# Mutating a nanobody against a DUF3237 domain-containing protein

The target is a bacterial DUF3237 domain-containing protein.

Target sequence: MSESTRIRVTLRWVQILDNKEPFFKERGEFFFRARVRGDGAPQETRIPEEGTFEISDHPAWNKVTFDRVIFEGPVKDTLEIQIEGEEVDRTSANDALELYKRTFTGDPSAWLGEHSPHDEDEDPENLKDWRVCYRIERA

Starting nanobody, with both chains numbered sequentially: QVQLQESGGGLVEAGGSLRLSCLGSGLGFSSLPYGWFRQAPGKEREFVASIYKNPDITNYADSVKGRFTISRDNAKNTVYLQMSSLKPEDTAVYYCAGLTRRGDVVWGQGTQVTVSS

Folding the sequences together gives this model.
């Protein structure tokens, strides 16, 4: 008897808090990678598929919505989500944003919904230099 | 430097729709990010929506998600804000803004939107 549940994970938006560019350049070039494992092989996604997004750390422009599906498939009792961001520097090695990593365990119905950082310091998923938001739903 | 002029504001009933336009002039319009902001009486100016050079990259304030859509037409040097399901709380002066590469914000003059009950 199958115990698998089919879900979809959508990366909704990211927010850049520190673009690490020189003080006279306020916008950085970024790309993101997601690696999501349910029941089976991990699914990997690059955002954008090729190249970069130019993103500012200015508060009015630092949140970027692209609503990209990063996983669709079966899960049993475990879902692992890893999301990385890198700022491309043409004159030196790329600067990595802090790794987002979360493992869900137990009943998939308890994982459904939007997962976003809190503004308060008590949320252990608050990253220093960026924020991520994703949604888990039945597929 | 880019100069911005908003239009399309007016009086509309709650639940109604309105389309704002922001006409840009000057060099480099198509390469800049743009946004819409609003300021209600007695309140600080607040973010509404933004759009990057890649027009698929957009961001919205939580209060307007699903109701407002930002878009751009680089051939016409224009940024749009399509507003639907308007509420009295959306009443404000709406400002178009552009973000220069130096990080300065260039503002338009604003257009009044009034949503009646």
């Amino acid at each position: 008897m199958s115990e698998s549940t089919r879900i979809r994970v959508t990366l909704r938006w990211v927010q850049i808090l520190d673009n690490k560019e020189p003080f006279f350049k306020e916008r950085g070039e970024f790309f993101f990678r997601a690696r999501v494992r349910g029941d089976g092989a991990p699914q990997e996604t690059r955002i954008p598929e090729e190249g970069t997004f130019e993103i500012s750390d200015h508060p009015a422009w630092n949140k970027v919505t692209f609503d990209r599906v990063i996983f669709e498939g079966p899960v049993k009792d475990t879902l692992e989500i890893q999301i990385e961001g890198e700022e491309v520097d043409r004159t030196s090695a790329n600067d990595a944003l802090e790794l987002y990593k979360r493992t869900f365990t137990g009943d998939p119905s308890a994982w459904l919904g939007e997962h976003s950082p809190h503004d308060e310091d008590e949320d252990p998923e608050n990253l220093k230099d960026w924020r991520v938001c994703y949604r888990i739903e039945r597929a | 430097q880019v100069q911005l002029q908003e239009s399309g504001g007016g009086l509309v009933e709650a639940g109604g729709s309105l389309r704002l336009s922001c006409l840009g002039s000057g060099l480099g319009f198509s390469s800049l990010p743009y946004g819409w902001f609003r300021q209600a009486p007695g309140k600080e100016r607040e973010f509404v929506a933004s759009i990057y050079k890649n027009p698929d990259i957009t961001n919205y304030a939580d209060s307007v998600k699903g109701r407002f859509t930002i878009s751009r037409d680089n051939a016409k040097n224009t940024v749009y804000l399509q507003m639907s399901s308007l509420k009295p709380e959306d009443t404000a002066v709406y400002y178009c803004a552009g973000l220069t590469r130096r990080g300065d914000v260039v503002w338009g003059q604003g257009t009044q939107v009034t949503v009646s009950s």

Every structure here is generated by a model, and every effect on binding is predicted from those structures rather than measured.

## CDR3 and the target's loops

Step 1 is G103N, and we'd expect this variant to bind more strongly than the starting sequence. Glycine at this CDR3 position only grazes target E26 and H58. Asparagine hydrogen-bonds to target S56, D57 and the backbone of K25, and also rests against K25, so its amide seems to suit these polar loops. Elsewhere, binder Y52 gains contact with target V64, binder A97 with target W61, and the binder's T100 backbone with target R27. The variant becomes the parent sequence, on which further mutations are made.

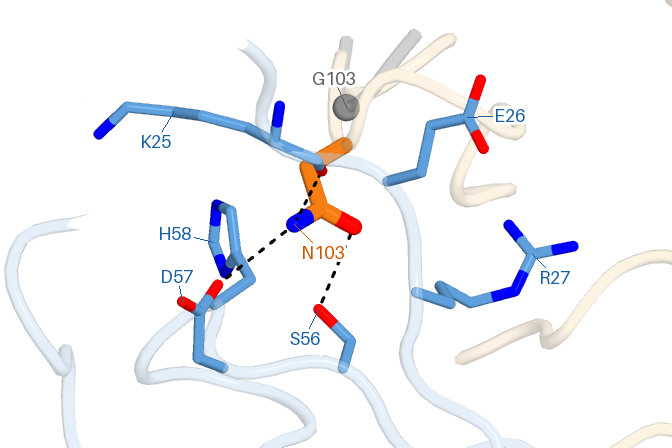
G103N beside target K25, E26, R27, S56, D57 and H58, with the old side chain gray, the new one orange and target residues blue. Each close-up shows one of several predicted models, with close polar atoms joined by dashes; the text counts only contacts that most of the models share.

## CDR2 and the surface around target F53 and W61

Step 2 makes I57L in CDR2, after which predicted binding is enhanced. Isoleucine lies against target F53 and V64, while leucine keeps F53 and trades V64 for F66. The two side chains are the same size, so the gain probably comes from shape, with leucine branching farther from the backbone. L57 is carried forward.

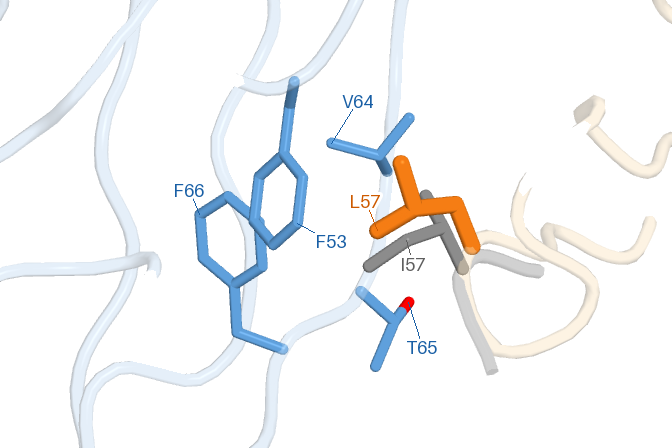
I57L with target F53, V64, T65 and F66.

Step 3 pairs Y34F in CDR1 with I51W in CDR2, and I'd call it a heavy loser for predicted binding. In the parent sequence, the Y34 backbone hydrogen-bonds to target W61, which binder I51 hardly reaches. The variant cannot be placed reliably on the target. Losing the hydroxyl or adding a bulky indole might disturb the loops, but the effects cannot be separated.

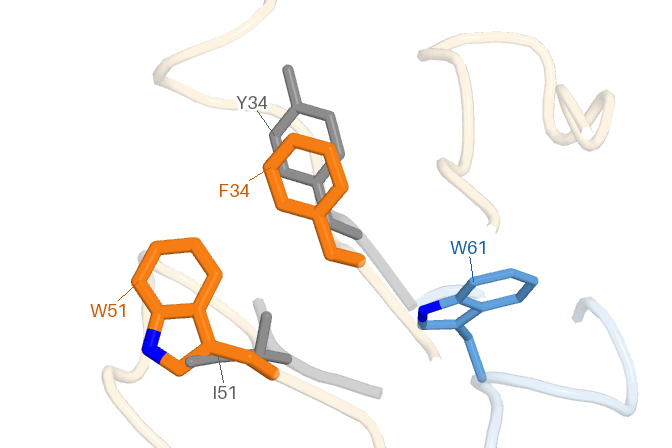
Y34F and I51W with target W61.

Step 4 is A97L in CDR3. Direction of predicted binding: sharply downward. Both residues touch target W61, but with leucine present, binder F37 and V105 lose their contact with that tryptophan. A new hydrogen bond from binder S50 to the target's A60 backbone does not make up the difference. The larger side chain probably crowds a pocket that already fits W61, and A97 stays.

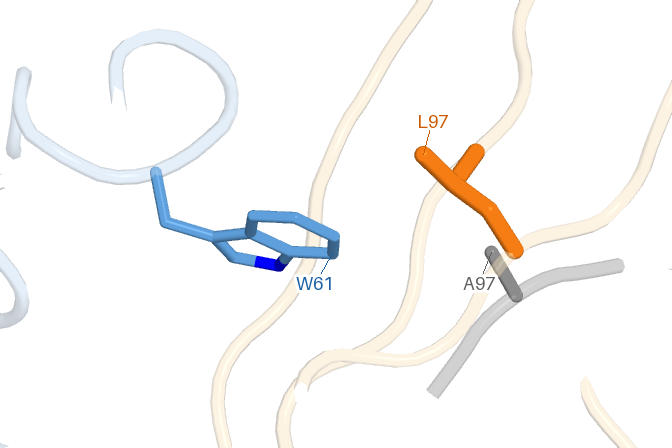
A97L with target W61.

Step 5 combines K53P and L57V in CDR2, and the modelled interaction loses strength against the parent sequence. Binder position 53 has no stable target contact as either residue. Valine at 57 keeps target F53 but shifts from F66 back to V64, much like the earlier isoleucine. The binder's S31 backbone also gains a hydrogen bond to target R27. Valine's shorter reach may explain the loss, though proline could also constrain the loop.

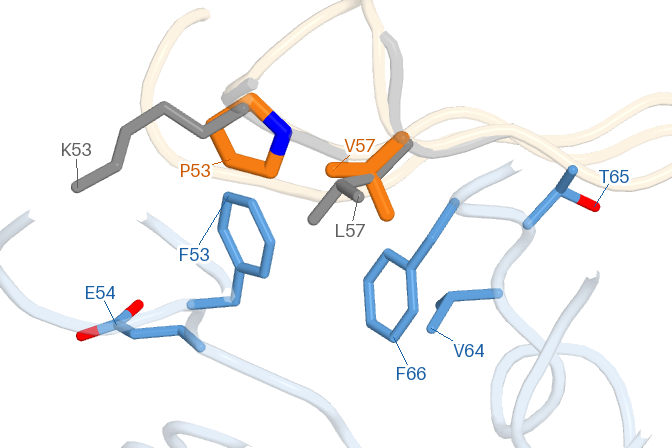
K53P and L57V with target F53, E54, V64, T65 and F66.

## Across the three CDRs

Step 6 is S31D in CDR1, for which we'd expect binding on par with the parent sequence. Serine and aspartate alike only brush target R27, so the added negative charge apparently finds no firm partner. The parent sequence keeps S31.

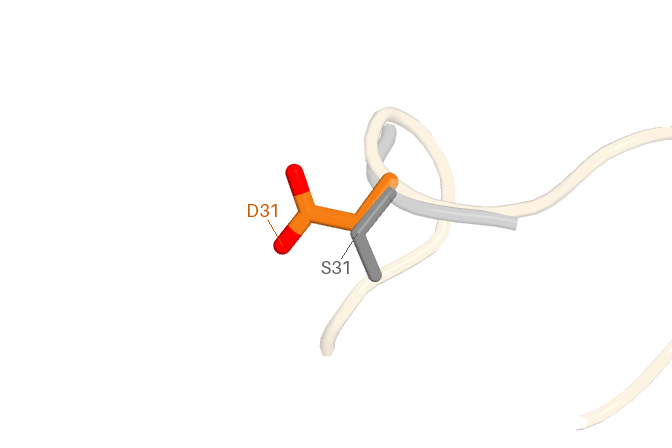
S31D, with no target residue close enough to be drawn.

Following L57Q and N103S in step 7, computed binding is greatly reduced. In the parent sequence, L57 sits against target F53 and F66, while N103 hydrogen-bonds to target S56 and D57 and touches H58. No dependable bound arrangement emerges for the variant. Glutamine may be too polar for the aromatic patch, or serine too short to reach the loop.

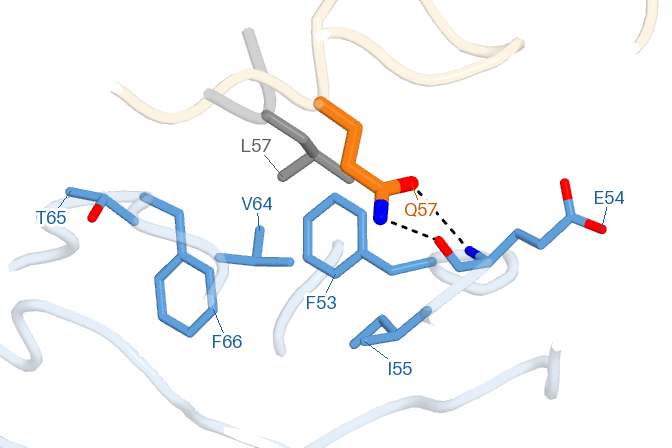
L57Q with target F53, E54, I55, V64, T65 and F66.

Step 8 is L99T in CDR3, which I'd call a major loss for predicted binding. Leucine presses against the rings of target H58 and W61, and with threonine the model finds no convincing complex. This mutation comes alone, so the loss belongs to position 99. A shorter, more polar side chain probably cannot cover both rings.

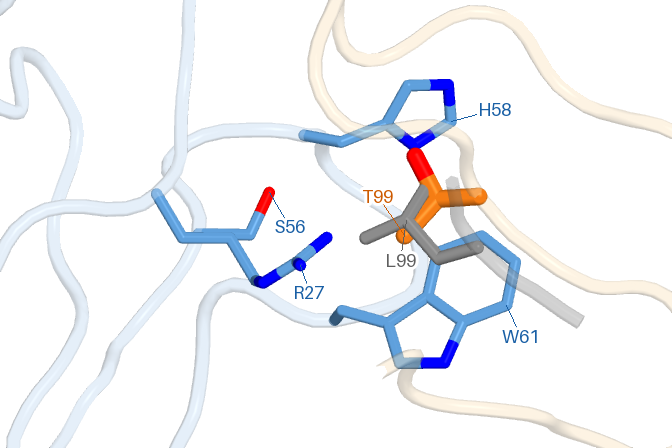
L99T with target R27, S56, H58 and W61.

Step 9 joins N54T to L57V in CDR2, and predicted binding moves downward. Binder N54 skims target F53, whereas threonine makes no lasting contact. Valine again exchanges target F66 for V64, and the backbone hydrogen bond between binder T58 and target T65 disappears. Two weaker variants now share L57V, which casts suspicion on valine without isolating it.

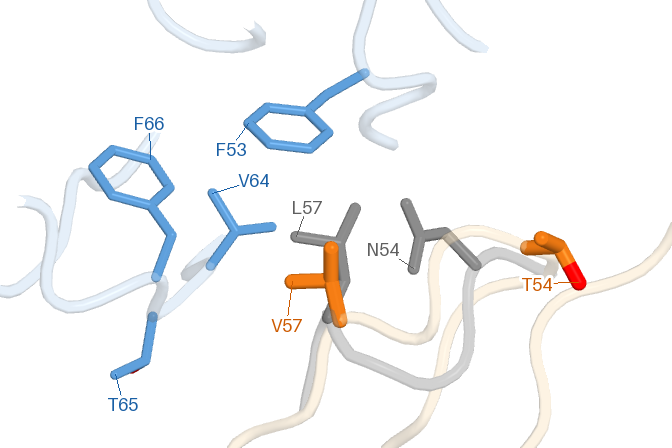
N54T and L57V with target F53, V64, T65 and F66.

## The flanks of CDR2 and the region near target R27

Step 10 introduces S50V and N59Y in CDR2, and the modelled interaction gains strength over the parent sequence. Position 50 touches target W61 as either residue. Binder N59 meets only target K63, while tyrosine spreads over W13, K63 and V64. That broader aromatic contact is a plausible source of the gain, although the mutations arrive together. Binder L57 loses target F66, so that contact appears dispensable. Both mutations enter the parent sequence.

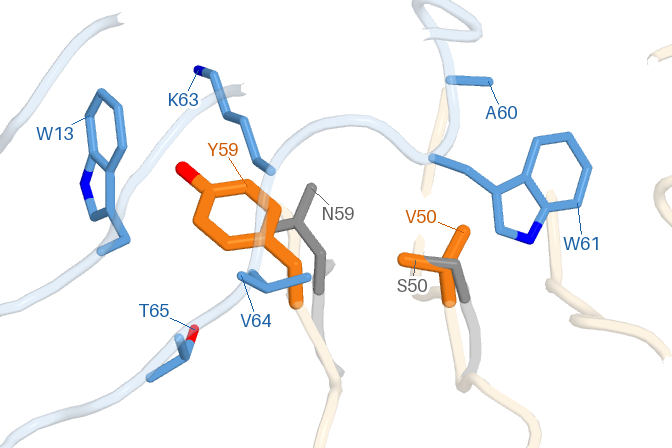
S50V and N59Y with target W13, A60, W61, K63, V64 and T65.

Step 11 makes L32I in CDR1 and R101Y in CDR3, and we'd expect far weaker binding than the parent sequence's. Binder L32 has only a glancing contact with target R27, and binder R101 puts a positive charge near that same arginine. Removing the repulsion might seem helpful, yet the variant has no trustworthy placement. The contacts do not explain this result.

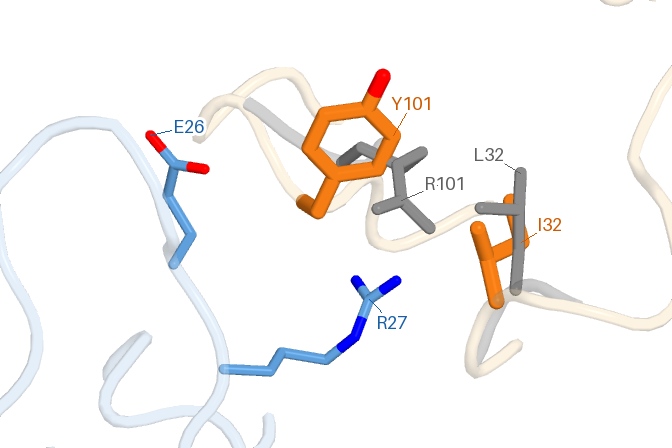
L32I and R101Y, laid onto the parent's pose, with target E26 and R27.

After V50Y in CDR2 and V105N in CDR3, in step 12, predicted binding is much reduced. Both valines touch target W61, and V105 also meets target H58. The variant's binding geometry is unresolved. Tyrosine may overfill the space beside W61, or asparagine may remove useful nonpolar surface.

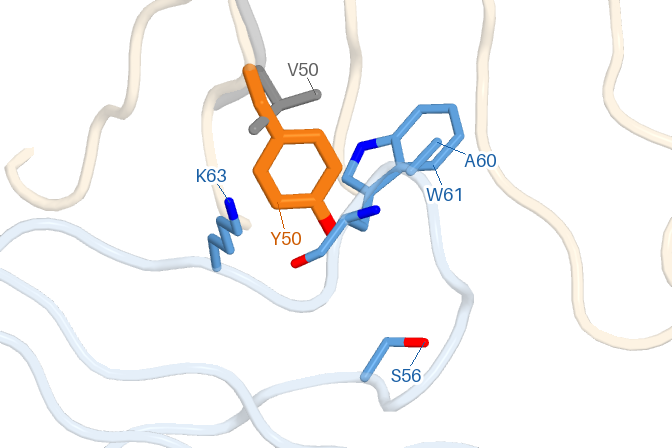
V50Y, laid onto the parent's pose, with target S56, A60, W61 and K63.

## CDR1 and the neighbouring loops

Step 13 combines S31D and Y34I, which I'd call a large setback for predicted binding. The parent sequence has a faint contact from S31 to target R27 and a backbone hydrogen bond from Y34 to target W61. The variant yields no credible complex. Since S31D alone is about neutral in step 6, Y34I is the likelier cause, perhaps because the tyrosine side chain helps position its own backbone.

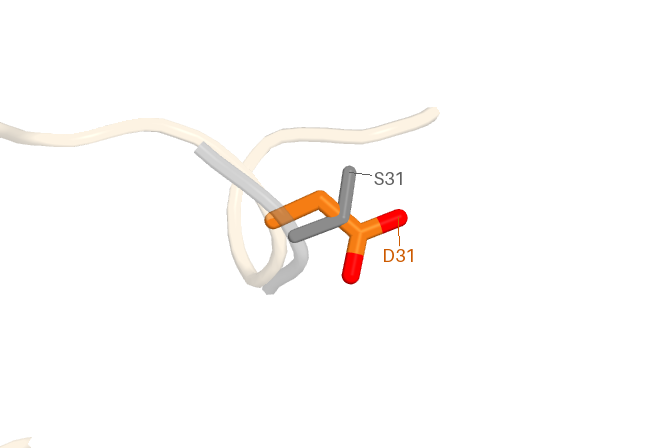
S31D, laid onto the parent's pose, with no target residue near enough to show.

Step 14 is L57Y with N103K. Direction of computed binding: steeply downward. In the parent sequence, L57 now lies on target F53 and V64, while N103 touches target E26 and H58 and hydrogen-bonds to S56. The model cannot settle on a position for the variant. Tyrosine may be too bulky, or lysine may be a poor substitute for the amide despite the acidic residues nearby.

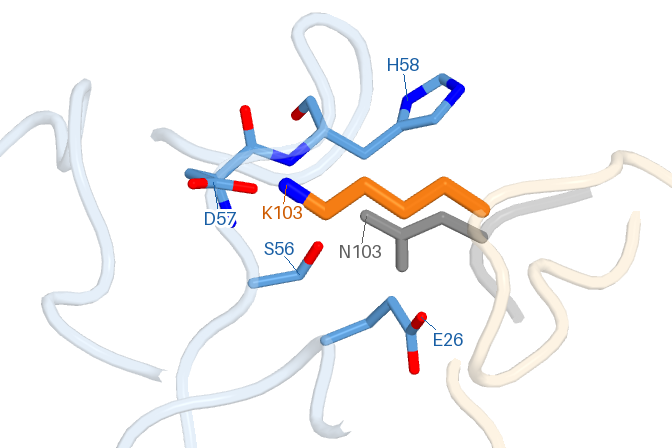
N103K, laid onto the parent's pose, with target E26, S56, D57 and H58.

Step 15 pairs S31D with the reversion V50S, and the predicted interaction gains strength over the parent sequence. Where S31 only grazes target R27, D31 hydrogen-bonds to it through the binder's backbone, with no salt bridge seen. Serine at 50 gives up valine's firm contact with target W61 and lightly touches A60, W61 and K63. Neither mutation can take sole credit, but the result suggests that valine is not what drives the gain in step 10. Both are kept.

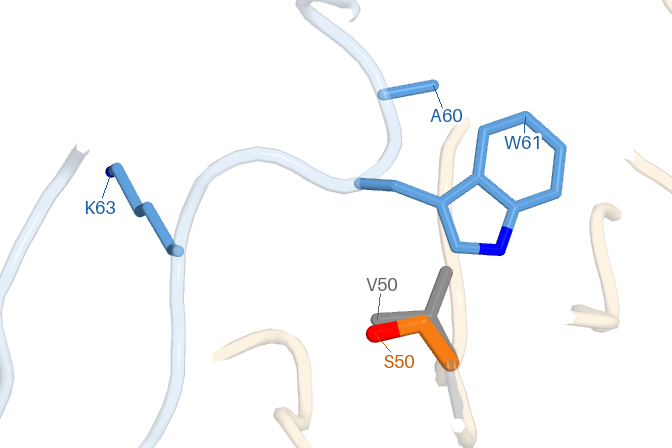
V50S with target A60, W61 and K63.

Step 16 makes P33V and Y34W in CDR1, and we'd expect much weaker binding than the parent sequence's. Binder P33 rests on target R27 and W61, next to the backbone hydrogen bond from binder Y34 to W61. No reliable complex is predicted for the variant. Losing proline's rigidity or enlarging the aromatic ring could reshape this stretch, and neither mutation is kept.

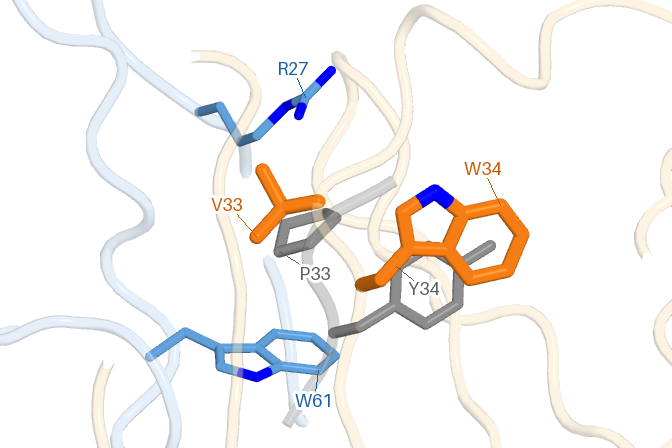
P33V and Y34W with target R27 and W61.

## The whole interface

The best design comes from step 15 and carries S31D, I57L, N59Y and G103N. Its predicted binding is far better than the starting sequence's, with moderate confidence in the modelled interface.

Final sequence: QVQLQESGGGLVEAGGSLRLSCLGSGLGFSDLPYGWFRQAPGKEREFVASIYKNPDLTYYADSVKGRFTISRDNAKNTVYLQMSSLKPEDTAVYYCAGLTRRNDVVWGQGTQVTVSS

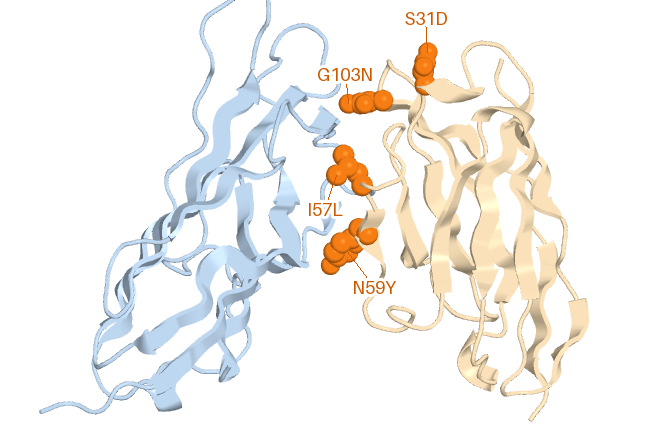
The final complex, with the target pale blue, the binder pale orange and side chains that differ from the start as orange spheres.

The predictions favor a close fit around target W61, supplied by binder P33, F37, Y52, A97, L99, V105 and the backbone of Y34. Single mutations give the clearest guidance here: keep position 97 small, and keep a nonpolar side chain with leucine's reach at 99. Serine is sufficient at 50.

Along the target's strands, they favor leucine at binder 57 against target F53, and probably an aromatic residue at 59 across target W13, K63 and V64. Between them, the backbone of binder T58 pairs with target T65. Near the polar loops, asparagine is preferred to glycine at binder 103, although its hydrogen bonds are not among the final model's steady contacts. Aspartate at binder 31 is favored only alongside the return to S50.

The predictions argue against crowding target W61 or trading the nonpolar side chains of CDR3 for polar ones. They also disfavor every variant that replaces binder Y34 or puts valine, glutamine or tyrosine at 57, though each of those carries a second mutation that may share the blame.